# Fitting a minibinder to a DUF494 family protein

The surface covered by this binder is a patchwork of helices and loops, where leucine, isoleucine and phenylalanine side chains lie among acidic residues and exposed backbone groups. It belongs to a DUF494 family protein from the Patescibacteria group, and the binder is a helical miniprotein of 94 residues. All structures and outcomes here are computed predictions, with no experiment behind them.

Target sequence: MVAAKKPNDGLGKLIRLLIDFDAFVVSEWPTTMEELLTILVDNDLLDDSNQGKVLSCETAEEQLAALVEMLIVDGILEPSYRKDLGLPEPEPSPLPSLG

Starting binder: SEEKVFAPLLKQLSPEIRAFFLKNLKDFEKKMRRIEREAAALGVGPGGKVSREDFEAKLRFNRRLFLYKQEKKLEGKASPAELAAIRAERARQQ

The two are predicted to dock like this:
């Protein structure tokens, strides 16, 4: 019944988004949150303190949500990308019937 | 050119800070030209693989990223007014 799709594919989508937008250049793509956070800190896209905050979250979903919110607050990601990453909008239904 | 895009900001920077910004702008310009060539190869707009809106969003994203990095590198070097000018330009690239 449960197909090949992974319910927690948001990290992979975030990594692909950032690489597609040329946010950083790497010879090997990160595959874990720890690897991604290291790259972001090394590229001055994330503060050391925020790296620790993300890693302190108990679940991968919480870690992803925390990181994405930090990137949005800092103006690195546009808020519209929450939907592409499978995350809830902080604003209640800004465009519920307009697609 | 990206120097034209940032011209209003550059006018607000002291000569030392402007020179630092322009030095880093050289590599950024090469990056933006590569992005433009790749988008052109895929086709931008109706009939292409990349919508004009998405292409322009990628350009704005990279400008915000460049400005964010400049702001971080210039902490402790640029004046508060210069840092505020960089943040304002980053906000305009939303």
């Amino acid at each position: 019944m449960v197909a090949a799709k992974k319910p927690n594919d948001g990290l992979g989508k975030l990594i692909r988004l950032l690489i597609d937008f040329d946010a950083f250049v790497v010879s090997e793509w990160p595959t874990t949150m720890e690897e991604l956070l290291t790259i972001l800190v090394d590229n001055d896209l994330l503060d050391d303190s925020n790296q620790g905050k993300v890693l302190s979250c108990e679940t991968a979903e919480e870690q992803l949500a925390a990181l994405v919110e930090m990137l949005i607050v800092d103006g690195i990601l546009e808020p519209s990308y929450r939907k592409d990453l499978g995350l809830p909008e902080p604003e209640p239904s800004p465009l519920p019937s307009l697609g | 050119s990206e120097e034209k895009v940032f011209a209003p900001l550059l006018k607000q920077l002291s000569p030392e800070i402007r020179a630092f910004f322009l030095k880093n702008l050289k590599d950024f310009e090469k990056k933006m030209r590569r992005i433009e060539r790749e988008a052109a190869a895929l086709g931008v707009g109706p009939g292409g693989k990349v919508s004009r809106e998405d292409f322009e969003a990628k350009l704005r994203f990279n400008r915000r990223l460049f400005l964010y990095k400049q702001e971080k590198k210039l902490e402790g070097k640029a004046s508060p007014a210069e840092l505020a000018a960089i943040r304002a330009e980053r906000a305009r690239q939303q």

At the outset, binder helix 2 lies against the target's D22, helix 3 runs across its F21, A23, L45 and I76, and helix 4 reaches its D74. Each trial mutates the binder and is compared with the parent sequence, meaning the best design so far.

## Trial 1: K49→G and Y68→V

What happens with K49→G in a loop and Y68→V in helix 3? Predicted affinity is higher, and both mutations enter the parent sequence.

Position 49 has no lasting contact with the target in either form. Y68 rests against the target's D44, L45, D74 and I76 and hydrogen-bonds to D74, while valine keeps just L45 and I76. A compact nonpolar side chain may suit those hydrophobic neighbors, although the loop glycine could also contribute.

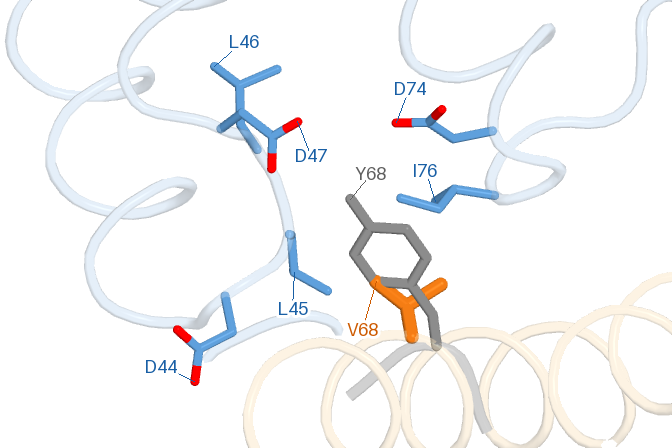
Y68→V, with the old side chain in gray, the new one in orange, and target residues including L45, D74 and I76 in blue. Only one of the repeated predictions is pictured each time, with dashes for its possible hydrogen bonds; only those that persist from model to model count as bonds in the text.

## Trial 2: N62→G and K72→R

How does helix 3 respond to N62→G and K72→R? Computed binding goes down sharply, and the variant cannot be placed reliably on the target.

In the parent sequence, N62 hydrogen-bonds to the backbone of target F21, and K72 forms a salt bridge with target D47. Arginine preserves the charge, whereas glycine removes the amide and tends to loosen helices, making it the likelier cause.

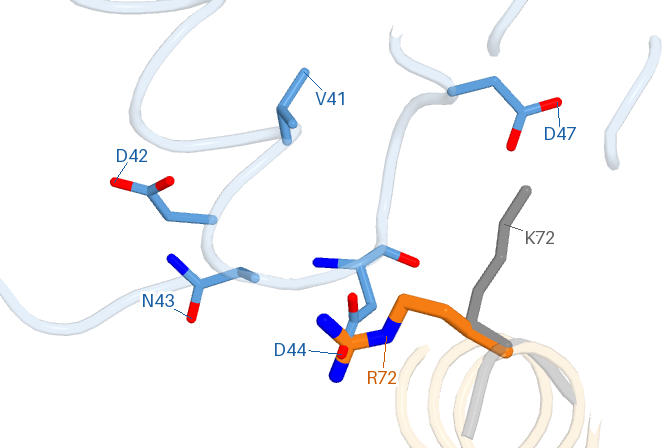
K72→R near target D44 and D47, with the variant laid onto the parent's pose.

## Trial 3: F61→T, R64→F and L65→E

What if helix 3 receives F61→T, R64→F and L65→E together? The variant underperforms badly in silico, with no dependable binding arrangement.

F61 and L65 normally cover the target's F21, A23, L45 and I76, while R64 hydrogen-bonds to its backbone at G75 and I76. Threonine offers less nonpolar surface, glutamate brings charge to a hydrophobic patch, and a phenyl ring cannot replace arginine's hydrogen bonds. Any of these could matter.

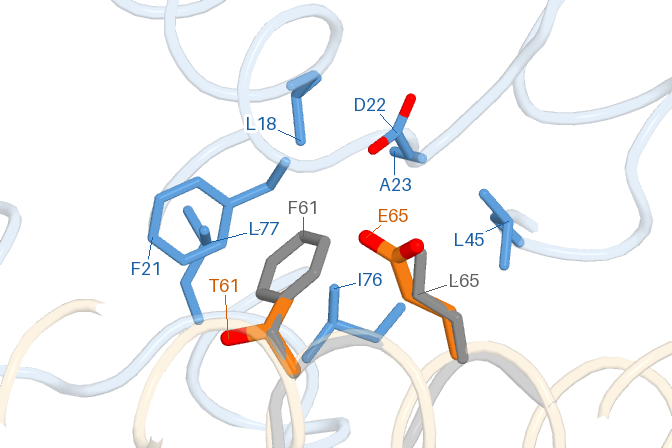
F61→T and L65→E superimposed on the parent's pose, beside target F21, A23, L45 and I76.

## Trial 4: E2→D, N62→Q and E89→F

Where do E2→D in helix 1, N62→Q in helix 3 and E89→F in helix 4 take the design? Predicted affinity is lower, so the parent sequence stays.

Positions 2 and 89 have no stable target partners before or after. Q62 bonds to the target backbone at D22 as well as F21, but binder L65 loses contact with target I76. The longer amide may nudge the helix out of place, though the other mutations cannot be excluded.

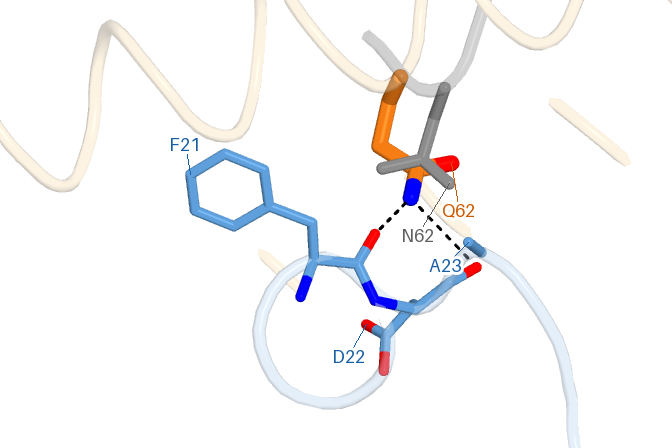
N62→Q beside target F21, D22 and A23.

## Trial 5: A57→L and K72→R

Does pairing A57→L with K72→R in helix 3 make a difference? Computed binding is about the same, and neither mutation is kept.

L57 only grazes the target's F21 and E78. R72 retains the salt bridge to target D47 and adds one to D74, along with a hydrogen bond to the D44 backbone and contact with L46. These additions bring no evident benefit, but arginine's apparent harmlessness points further toward glycine as the problem in trial 2.

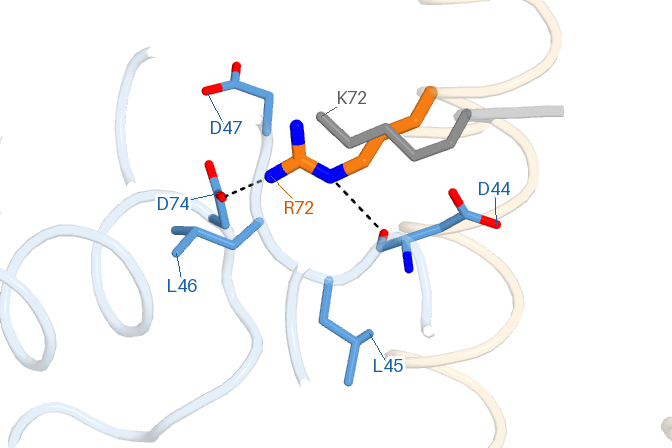
K72→R among target D44, L46, D47 and D74.

## Trial 6: A57→P, K72→R and R90→D

And if K72→R comes with A57→P in helix 3 and R90→D in helix 4? This set is expected to hurt greatly, and no trustworthy complex emerges.

A57 hardly meets target F21, but proline there could distort the main binding helix. R90 hydrogen-bonds to the backbone of target D74, where a short, negative aspartate would probably lose the bond and face repulsion. Both are plausible causes.

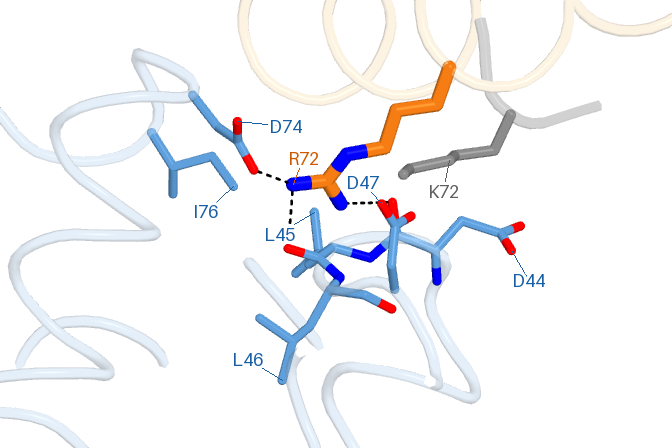
K72→R with target D44, L45, D47 and D74.

## Trial 7: F61→L and L65→E

What do F61→L and L65→E do to the middle of helix 3? Predicted affinity is far lower, and the binder's placement becomes uncertain.

This time R64 is intact and position 61 stays hydrophobic. Suspicion therefore falls on glutamate, which would be costly to bury where L65 meets the target's A23, L45 and I76. Losing the aromatic ring beside target F21 may also count.

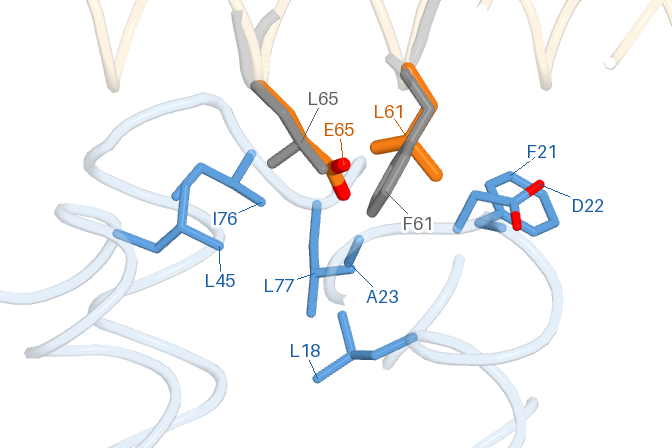
F61→L and L65→E overlaid on the parent's pose, near target F21, A23, L45 and I76.

## Trial 8: R34→N, K58→E and K69→R

How does the design fare with R34→N in helix 2, plus K58→E and K69→R in helix 3? It underperforms by a wide margin in silico, leaving no credible docked structure.

R34 and K58 both start out in salt bridges with target D22. Neutralizing one and reversing the other probably turns attraction into repulsion. K69→R, beside the target's N43 and L45, is chemically milder, but its own effect is unknown.

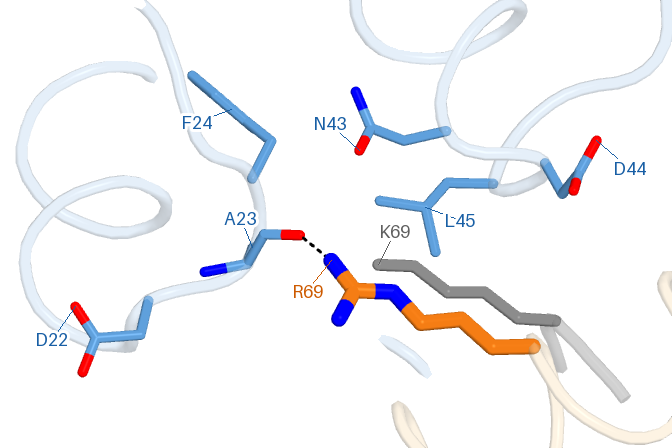
K69→R with target N43, D44 and L45.

## Trial 9: R90→I

What does R90→I do on its own in helix 4? Computed binding goes up strongly, and the mutation joins the parent sequence.

Arginine's hydrogen bond to the backbone of target D74 gives way to isoleucine lying against target G75, and binder R87 takes up bonding to D74. Binder F61 also gains contact with target L18, and R64 pairs with target E78, while K72 loses its salt bridge to target D47. Glycine leaves its backbone accessible, so a branched nonpolar side chain may fit closely there and help the whole binder settle.

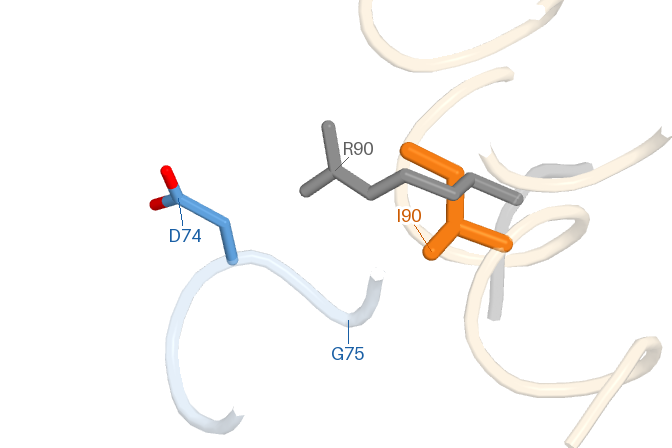
R90→I next to target D74 and G75.

## Trial 10: R64→N, L65→K and K73→R

What follows from R64→N, L65→K and K73→R, all in helix 3? Predicted affinity is much lower, with no reliable fit to the target.

Asparagine is probably too short to reproduce R64's backbone bonds, and it cannot form the salt bridge with target E78. Lysine puts a charge into L65's hydrophobic site, which may be unwelcome even on an acidic target. K73 merely brushes target D44, so its replacement seems less important.

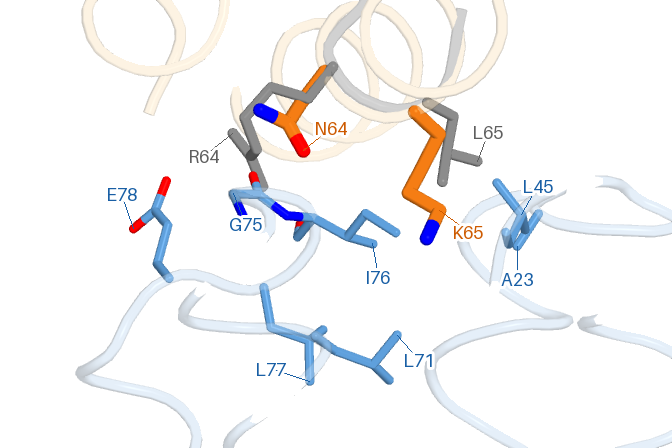
L65→K and R64→N laid onto the parent's pose, near target L45, G75, I76 and E78.

## Trial 11: L42→A, P46→E and A57→V

What is the effect of L42→A in helix 2, P46→E in a loop and A57→V in helix 3? The variant outperforms the parent sequence in silico and replaces it.

Valine makes real contact with target F21, which alanine scarcely reaches. Binder F61 trades target A23 for L17, I35 meets target D22, and K31 bonds to the backbone of target A23. Better coverage of F21 is a reasonable explanation, but positions 42 and 46, despite lacking steady contacts, could act through the fold.

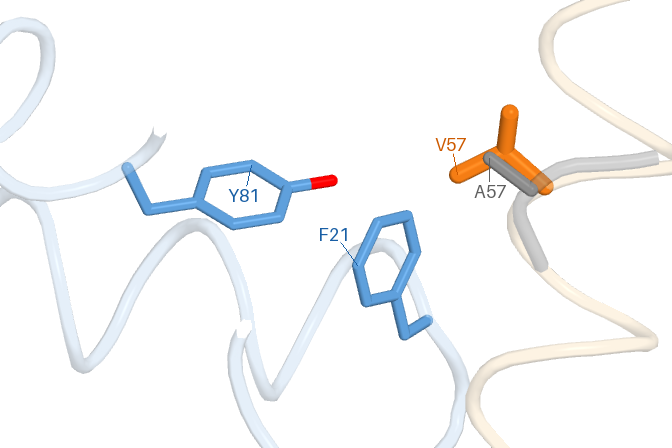
A57→V with target F21 and Y81.

## Trial 12: L65→H and R87→P

Which way do L65→H in helix 3 and R87→P in helix 4 move the prediction? Computed binding drops steeply, and the bound position is unresolved.

Histidine brings a polar ring to leucine's place against the target's A23, L45 and I76. Proline cannot make R87's hydrogen bonds to the target backbone at V73 and D74, and it may kink the helix. Either might be enough.

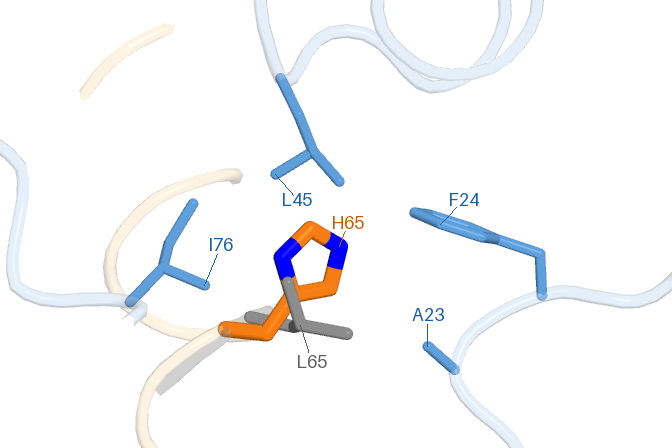
L65→H superimposed on the parent's pose, among target A23, F24, L45 and I76.

## Trial 13: N62→Q

What happens when N62→Q is the only mutation? Predicted affinity is far lower.

Glutamine keeps the backbone bond to target F21 and again adds one to D22. However, binder F61 leaves the target's L17 and L18 and picks up A23, while K31 loses its bond to the target backbone. One extra methylene seems to disturb the surrounding fit by more than a new hydrogen bond repays, consistent with trial 4.

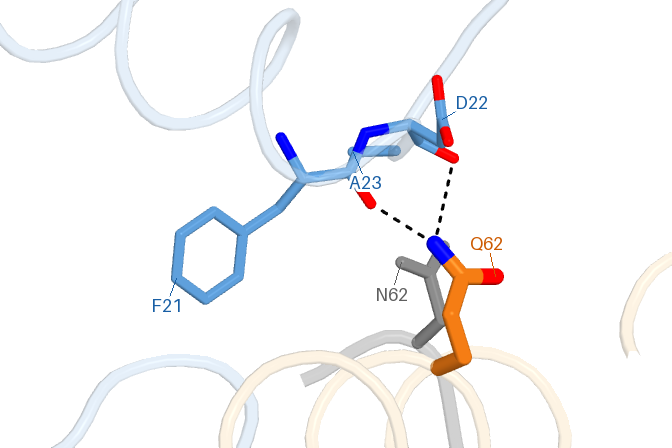
N62→Q alongside target F21, D22 and A23.

## Trial 14: R34→K, I90→V and Q94→H

How about R34→K in helix 2, I90→V in helix 4 and Q94→H at the C-terminus? Together they are expected to hurt, and none is kept.

K34 fails to maintain the salt bridge with target D22, and binder I35 loses that partner too. V90 still touches target G75, while H94 keeps the backbone bond there and adds packing with G75 and E78. The weakened hold on D22 may explain the decline, though valine's smaller size could contribute.

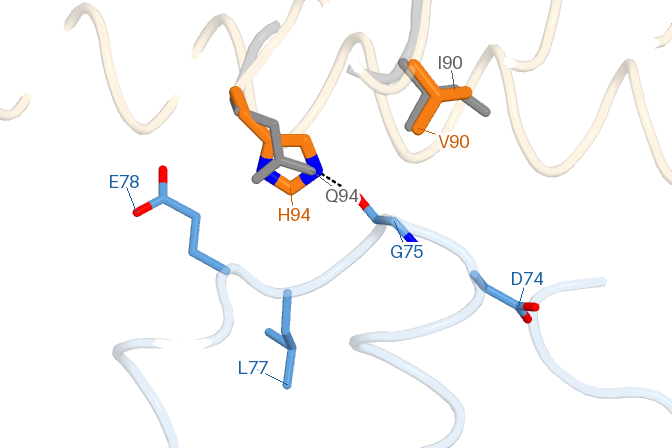
Q94→H and I90→V near target D74, G75 and E78.

## Trial 15: E38→D, L65→V and I90→S

What comes of shortening side chains in helices 2, 3 and 4 with E38→D, L65→V and I90→S? Computed binding goes down a long way.

D38 withdraws a negative charge from beside target D22, which in principle is favorable. But V65 hardly reaches the target's L45 and I76, and S90 no longer holds its G75. The lost nonpolar packing probably outweighs any electrostatic relief.

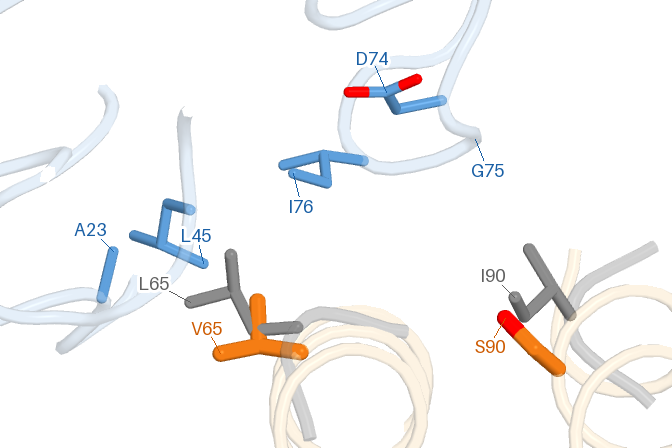
L65→V and I90→S with target A23, L45, G75 and I76.

## Trial 16: K23→A

Does K23→A in the binder's helix 2 change anything? Predicted affinity is essentially unchanged, and the parent sequence stands. Neither side chain makes a persistent contact with the target, which fits the neutral result.

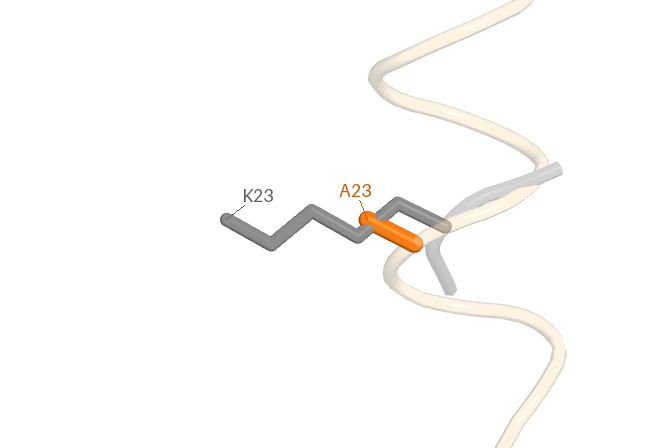
The binder's K23→A, with no target residue near enough to be drawn.

## The resulting design

The best design is the one from trial 11, carrying L42→A, P46→E, K49→G, A57→V, Y68→V and R90→I. It far outperforms the starting binder in silico, and its interface is predicted with confidence.

Final binder: SEEKVFAPLLKQLSPEIRAFFLKNLKDFEKKMRRIEREAAAAGVGEGGGVSREDFEVKLRFNRRLFLVKQEKKLEGKASPAELAAIRAEIARQQ

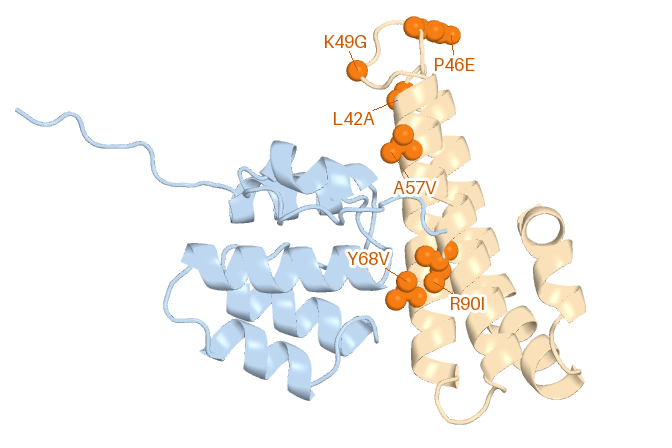
The whole final complex, with the target in pale blue, the binder in pale orange, and side chains that differ from the start as orange spheres.

## What does this target want from a binder?

The predictions favor a nonpolar face on binder helix 3. V57 and F61 cover the target's F21, with F61 also reaching its L17, L18 and I76, while L65 and V68 cover its L45 and I76. On helix 4, isoleucine at position 90 against target G75 gives the clearest single gain in computed binding.

Around this core, they favor positive side chains facing the target's acids: binder R34 and K58 near D22, K72 near D74, and K73 near D44. The binder's K31, N62, R64, R87 and Q94 supply hydrogen bonds to the target backbone, with the shorter asparagine preferred over glutamine at position 62.

They argue against charged, polar or smaller replacements for L65, proline or glycine in the contacting helices, and loss of positive charge near target D22, although all of these are seen only in combination with other mutations. Above all, the predictions favor keeping the hydrophobic face closely seated, since extra hydrogen bonds and salt bridges do not by themselves ensure higher predicted affinity.